Antibody Fv variants against a STAS domain protein

The target is the anti-sigma-factor antagonist (STAS) domain protein from Piscirickettsiaceae.

Target sequence: MSLTSRVTEDAVNIYVEGNFDIGCYDEFNKALNDNLNTSSKFVIDLSKTTYMDSSALGMMLLLREKLGGQSSKVEFINVNDSVMKILCDAKFDQLFTINP

Starting Fv, each chain numbered sequentially: VH: EVQLVQSGAEVKKPGESLKISCKGSGYTFTDFFIGWVRQMPGKGLEWMGIIDIDFSYARYSPSFQGQVTISADKSITTAYLQWSSLKASDTAMYYCARLSPSPNDGEMYWGQGTLVTVSS VL: DIVMTQTPLSSPVTLGQPASISCRSSQSLQDWFGDNLLSWLQQRPGQPPRLLIYKASNRFSGVPDRFSGSGAGTDFTLKISRVEAEDVGVYYCMQLMSLPLTFGGGTKVEIK

Here is the predicted structure of the unmutated complex.
């Protein structure tokens, strides 16, 4: 289980390996503290993510709110079928760009 | 009014199983986590674990991993803490607490506690 | 694990006088929103813990204004401006930044 980040020219990229849960908050916070002022676009790469819980969903909503709500640019990529169901059940397809 | 009501005190012998409960009311039970905290006699507070009710997903402190089971029954808005084989060292007060899934929320409500006494 | 260190272990106080409790964390509890994920709990004799202060400085509903929290990062303080008899008990800080969630060792406030 780990959360890491990489800044590219176009975005802050966040990679979550394993379970995306409350245990990731410290690492999520460190990634954002390092990069809050460097880009308006965040890409959440879920290619190695096996699960998400209520805290992970809450982290993404907090990020969206901080970045301006409807004007925010937060995108999910590489989303597997089980995580896609979690995101859609939470109506994240109405709030975020999701690229499987 | 948010309330967490725990099951009554227990007196058990080593080797016996036990399941204690924490019933939530006054809120949407599945929107929050329930955490369990141990307080050994005369000692401080120790976090045992937490369950995401909606996802039925529990996380444990390393000290309690494999020692207890945390579960919930959504239909009766109740969380549980369970031992398969009690030890004398399990004698303690056990509290449940409601926590927000968002750590940034910070609000917290506590149950009244369940005293568990384990002796031969 | 984030280690939470409380001082003092015991704080005997004359009724009506202030009390001050310190909590230090082994790493910063400040998140990227600027919030400090530290709570203060009160445990009166024979009672469960109750939340006093969340996010370092926010009083929880029903908590008297004689309780105040301050600090940021790794150093936090709970103050009771005028101690009353009902304030006797043990006070704990608790961090909510990282699992496992951890508590300070507690500070006993008592009337001398």

All structures and binding changes come from a model's prediction of each variant's interface, not from measurement.

Carrying heavy-chain Asp52Glu, the Fv is probably a weaker binder than the starting design. Asp52 hydrogen-bonds to the side chain and backbone of target Ser54, despite the like charge of target Asp53 nearby. The variant cannot be placed reliably, but the longer glutamate may overshoot those bonds.

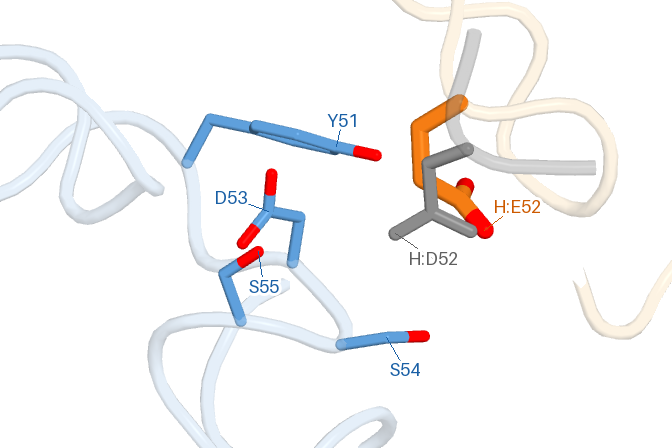
Heavy-chain Asp52Glu, old side chain gray and new orange, with target Tyr51, Asp53, Ser54 and Ser55 in blue. The close-ups each come from a single predicted structure, whose polar contacts are dashed; the description keeps to bonds found in a majority of the models.

If heavy-chain Arg59Phe and light-chain Met97His are engineered in, the target is predicted to find the Fv a far looser partner. Arg59 forms a salt bridge with target Asp21, and Met97 lies against target Tyr25, Asp26 and Asn29. The new pose is uncertain; losing the charge pair, the flexible packing or both could be responsible.

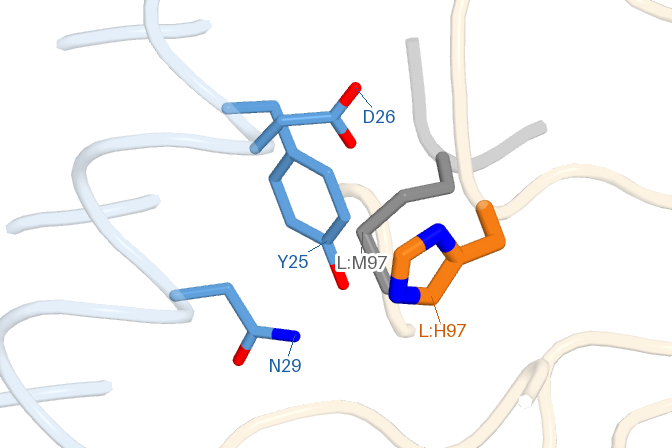
Light-chain Met97His with target Tyr25, Asp26 and Asn29.

Introduced into the starting design, heavy-chain Ser102Leu is a large predicted improvement for binding. This CDR-H3 serine has no stable contact, whereas leucine reaches target Gly58, Met59 and Leu62. It likely buries a nonpolar patch of helix, where the glycine leaves room for a close approach. This variant becomes the current lead.

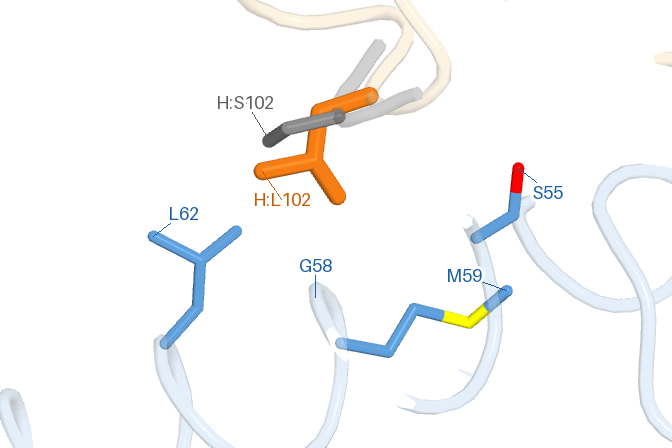
Heavy-chain Ser102Leu with target Ser55, Gly58, Met59 and Leu62.

Judged against the current lead, the variant with heavy-chain Pro101Leu and light-chain Gln27Asn and Gln30Thr has a far looser modelled hold. Pro101 rests on target Ser54 and makes a backbone hydrogen bond to target Ser55; leucine only grazes target Ile22. The shorter Asn27 loses a hydrogen bond to target Asp26, and Thr30 gives up a marginal contact. Proline may also brace CDR-H3, though the three effects cannot be separated.

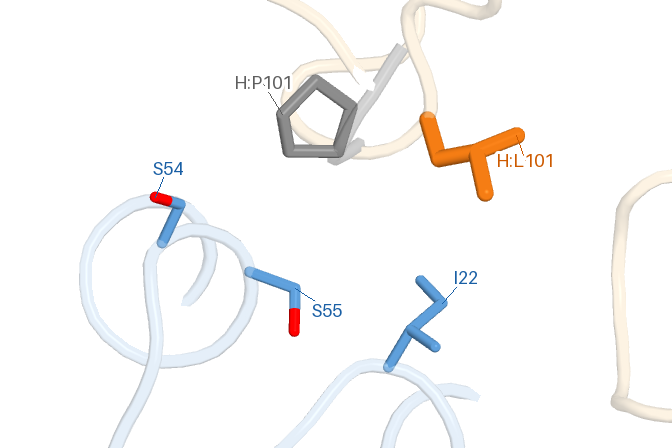
Heavy-chain Pro101Leu with target Ile22, Ser54 and Ser55.

Carrying heavy-chain Phe33Ile and light-chain Phe33Leu, the Fv is predicted to be a stronger binder than the current lead. The heavy-chain position trades packing against target Ile22 and Ser54 for glancing contacts, while the light-chain position keeps target Leu62 but loses Lys66. Elsewhere, heavy-chain Asp52, Phe55 and Pro101 gain contact with target Asp53, Met52 and Ser55, respectively, so the smaller side chains may let neighboring loops settle closer. Both mutations are carried forward.

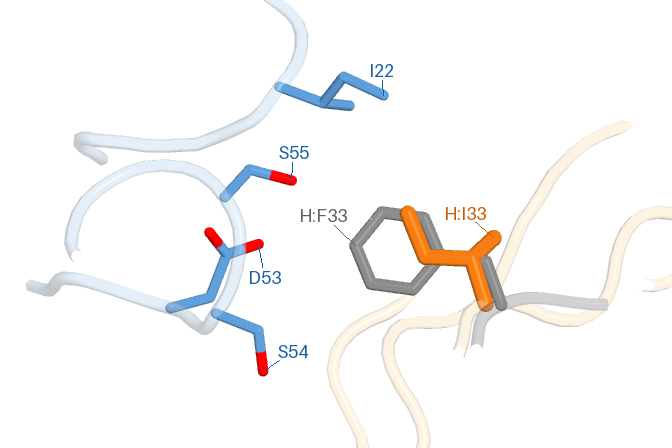
Heavy-chain Phe33Ile with target Ile22, Asp53, Ser54 and Ser55.

If heavy-chain Asn104Tyr and light-chain Trp32Phe are added, the Fv is expected to be a looser partner. Tyr104 meets target Leu62, which asparagine only brushes. Phe32 keeps much of tryptophan's packing but loses target Leu63 and the hydrogen bond to target Tyr25. Heavy-chain Pro101 also stops packing against target Ser55. This variant alone cannot show which mutation costs more.

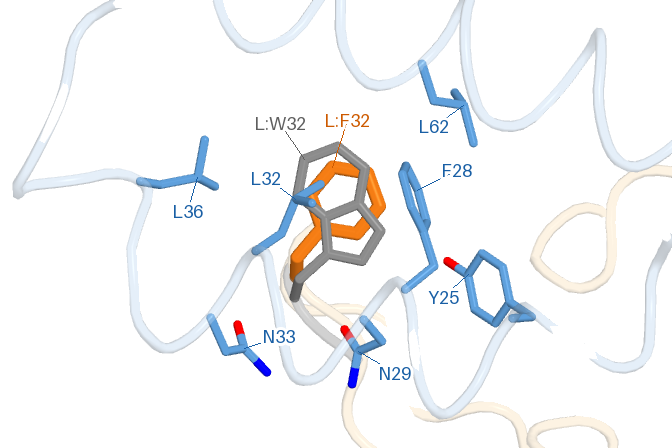
Light-chain Trp32Phe with target Tyr25, Phe28, Leu32, Leu36 and Leu62.

Introduced into the current lead, light-chain Leu99Gly is a predicted setback for binding. The CDR-L3 leucine covers target Ile22 and Gly23, while glycine makes no lasting contact. Removing the side chain probably exposes this small hydrophobic patch and may loosen the loop.

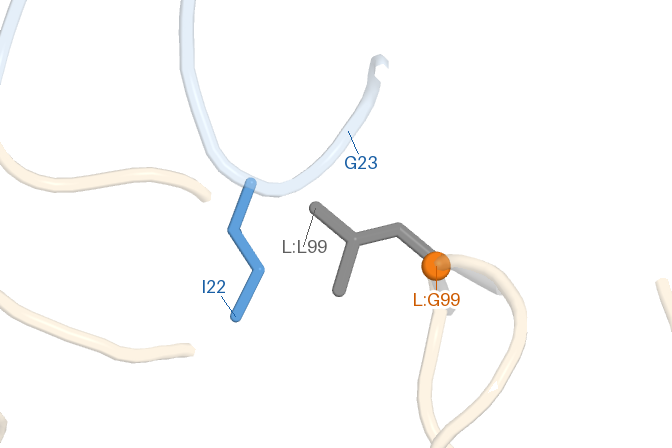
Light-chain Leu99Gly with target Ile22 and Gly23.

Judged against the current lead, the light-chain Asp31Pro variant's computed hold is far looser. Asp31 both touches and hydrogen-bonds to target Tyr25. No dependable pose emerges for the variant, but proline lacks the polar side chain and could distort CDR-L1 right beside light-chain Trp32.

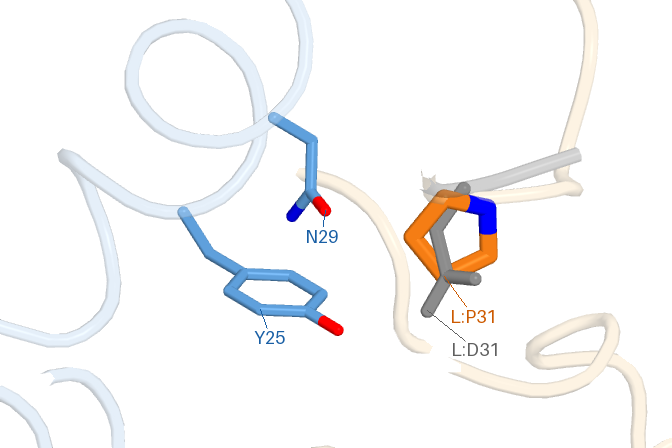
Light-chain Asp31Pro with target Tyr25 and Asn29.

Carrying heavy-chain Ile33Phe, Ser100Trp and Leu102Tyr, the Fv is predicted to be a far weaker binder. Phe33 regains packing against target Ile22, but Trp100 finds no steady partner. Tyr102 merely skims the surface, giving up leucine's fit against target Gly58, Met59 and Leu62, and heavy-chain Asp52, Phe55 and Pro101 lose contacts too. Two added aromatic side chains may be more than CDR-H3 can accommodate.

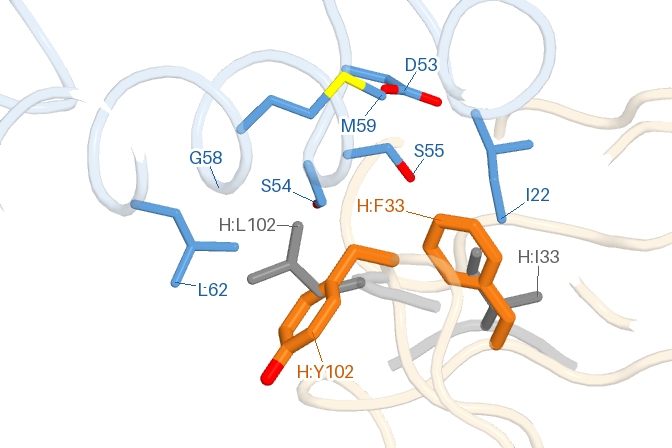
Heavy-chain Leu102Tyr and Ile33Phe with target Ile22, Ser55, Gly58, Met59 and Leu62.

If heavy-chain Asp54Asn and Arg59Asn and light-chain Trp32Arg are engineered in, the target is expected to find the Fv a far looser partner. Asp54 is peripheral, but Arg59 supplies the salt bridge to target Asp21, and Trp32 nestles among target Phe28, Leu32, Leu36, Leu62 and Leu63. The new pose is unreliable. Plausibly, removing the bridge and putting a charge at a hydrophobic site both hurt.

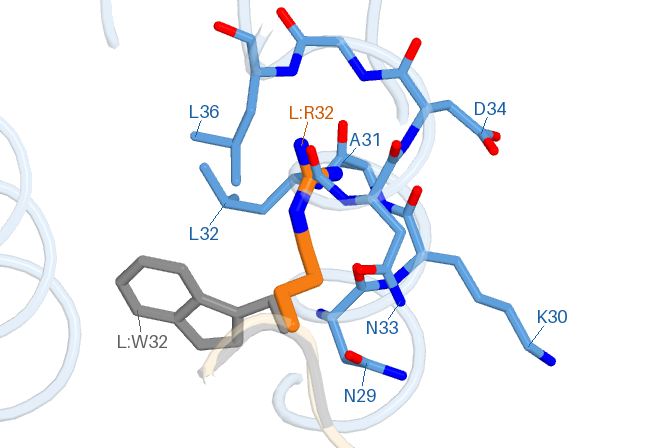
Light-chain Trp32Arg, laid onto the earlier design's pose, with target Asn29, Leu32, Asn33 and Leu36.

Introduced together, light-chain Trp32Ile and Met97Leu are a large setback for modelled binding. Ile32 keeps the backbone hydrogen bond to target Asn29 but packs only against target Asn29, Leu32 and Asn33. Leu97 retains target Tyr25 and Asp26 while losing Asn29, and heavy-chain Leu102 exchanges target Leu62 for Tyr25. Isoleucine seems too short to span the two helices that tryptophan touches, although Met97Leu may contribute.

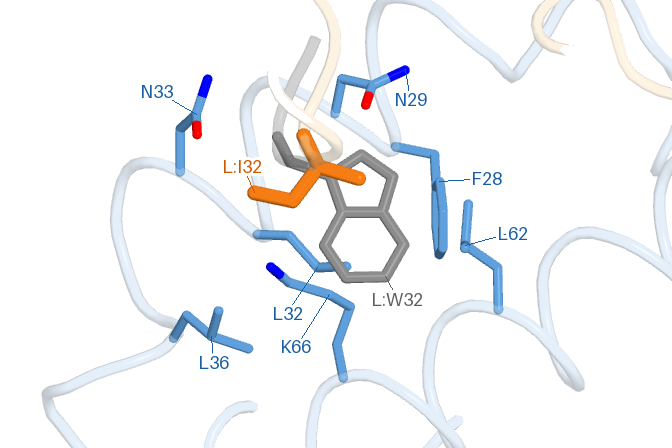
Light-chain Trp32Ile with target Phe28, Asn29, Leu32, Asn33 and Leu62.

Judged against the current lead, the light-chain Trp32Phe variant's predicted hold is neither clearly firmer nor looser. Phenylalanine preserves the contacts with target Phe28, Leu32, Leu36, Leu62, Leu63 and Lys66, suggesting that aromatic packing matters more than tryptophan's hydrogen bond to target Tyr25. The earlier setback with this mutation therefore points to heavy-chain Asn104Tyr, alone or in combination. The current lead keeps tryptophan.

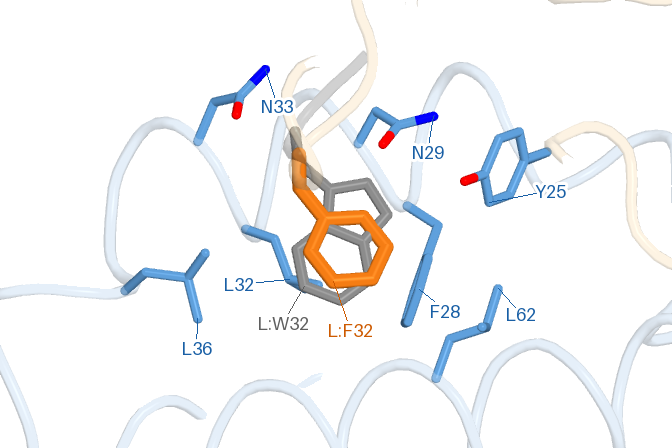
Light-chain Trp32Phe with target Tyr25, Phe28, Asn29, Leu32 and Leu62.

Carrying heavy-chain Ile33Tyr and light-chain Trp32Ile and Leu99Tyr, the Fv is computed to be a far weaker binder. Tyr33 gains packing against target Ile22 and a hydrogen bond to target Asp53. However, Ile32 again loses target Phe28, Leu62, Leu63 and Lys66, and Tyr99 only brushes target Gly23 in the patch leucine covers. The lost light-chain packing probably outweighs the new bond.

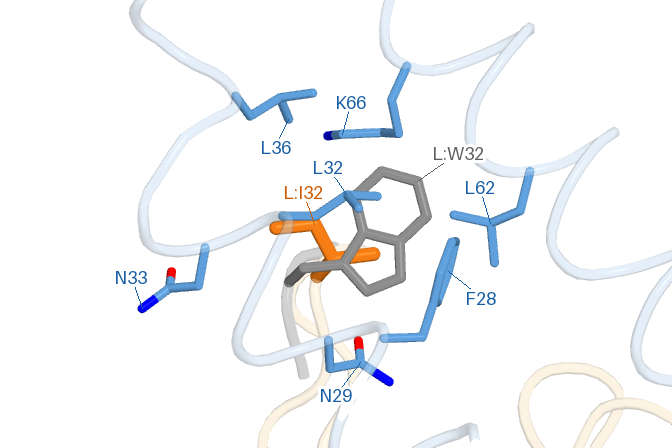
Light-chain Trp32Ile with target Phe28, Leu32, Leu36, Leu62 and Lys66.

If heavy-chain Ile50His, Asp54Gly and Phe55Asn are built into CDR-H2, the Fv is predicted to be a far looser partner. Ile50 and Asp54 hardly meet the target, but Phe55 lies across target Tyr51, Met52, Asp53, Ser54, Leu57 and Ile86, of which asparagine keeps only Tyr51. Heavy-chain Tyr57 also loses its hydrogen bonds to target Asn19 and Asp21, and heavy-chain Asp52 its bond to the target Ser54 backbone. The missing ring is a plausible cause, though the other mutations may unsettle the loop.

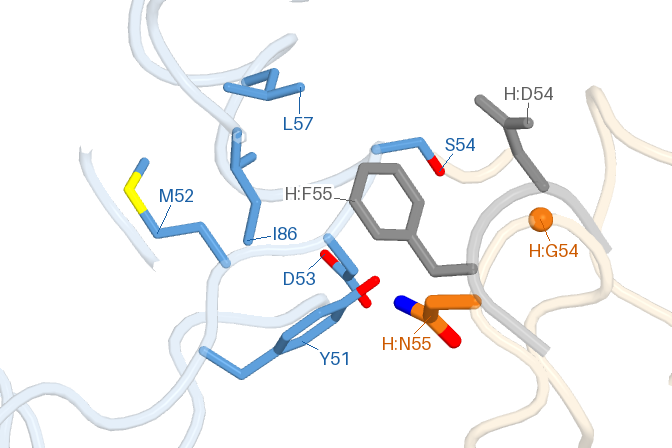
Heavy-chain Phe55Asn and Asp54Gly with target Tyr51, Met52, Asp53, Ser54, Leu57 and Ile86.

Introduced into the current lead, heavy-chain Ile33Phe and Asp54Arg with light-chain Gln30Leu are a predicted improvement for binding. The restored Phe33 sits against target Ile22 and Ser54, where isoleucine makes little contact. Arg54 and Leu30 remain marginal, and heavy-chain Asp52 and Phe55 lose some contacts, so the contacts do not fully explain the gain. Replacing a negative charge with a positive one may suit the surface around target Asp53. All three mutations are kept.

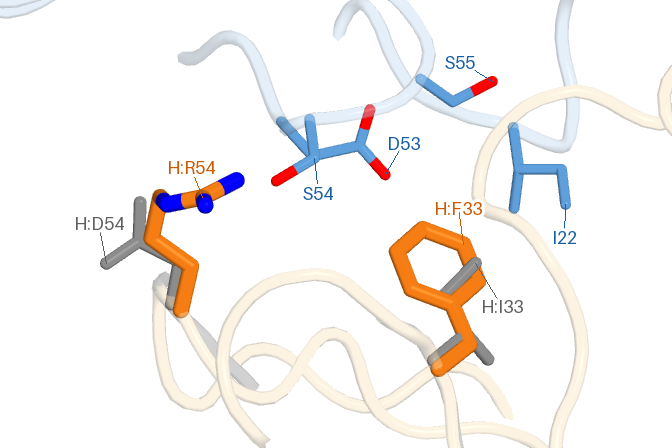
Heavy-chain Ile33Phe and Asp54Arg with target Ile22, Asp53, Ser54 and Ser55.

This variant is the best overall, with a confidently modelled interface and far better predicted binding than the start. It differs from the start by heavy-chain Asp54Arg and Ser102Leu and light-chain Gln30Leu and Phe33Leu.

Final sequence: VH: EVQLVQSGAEVKKPGESLKISCKGSGYTFTDFFIGWVRQMPGKGLEWMGIIDIRFSYARYSPSFQGQVTISADKSITTAYLQWSSLKASDTAMYYCARLSPLPNDGEMYWGQGTLVTVSS VL: DIVMTQTPLSSPVTLGQPASISCRSSQSLLDWLGDNLLSWLQQRPGQPPRLLIYKASNRFSGVPDRFSGSGAGTDFTLKISRVEAEDVGVYYCMQLMSLPLTFGGGTKVEIK

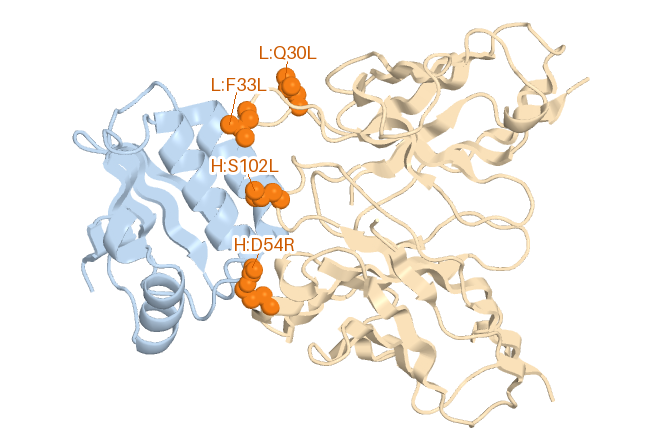
The final complex, target pale blue and binder pale orange, with side chains that differ from the start as orange spheres.

The predictions favor well-fitted hydrophobic side chains on the target's helices. Heavy-chain Leu102, against target Gly58 and Leu62, is the only gain traced to a single mutation. Light-chain position 32 suits an aromatic ring, either tryptophan or phenylalanine, and light-chain position 99 suits leucine beside target Gly23.

Around the target's loops, the predictions favor a short aspartate at heavy-chain position 52 to bond with target Ser54. Contacts and combined variants also support heavy-chain Phe55 and Tyr57 as aromatic partners, heavy-chain Arg59 opposite target Asp21, and heavy-chain Pro101 in CDR-H3. Target Tyr25 is well served by light-chain Asp31 and, less certainly, light-chain Met97.

On the evidence of single mutations, the predictions disfavor glutamate at heavy-chain 52, proline at light-chain 31 and glycine at light-chain 99. Combined variants also caution against adding bulky aromatics to CDR-H3, removing the salt bridge, or placing isoleucine or arginine at light-chain 32.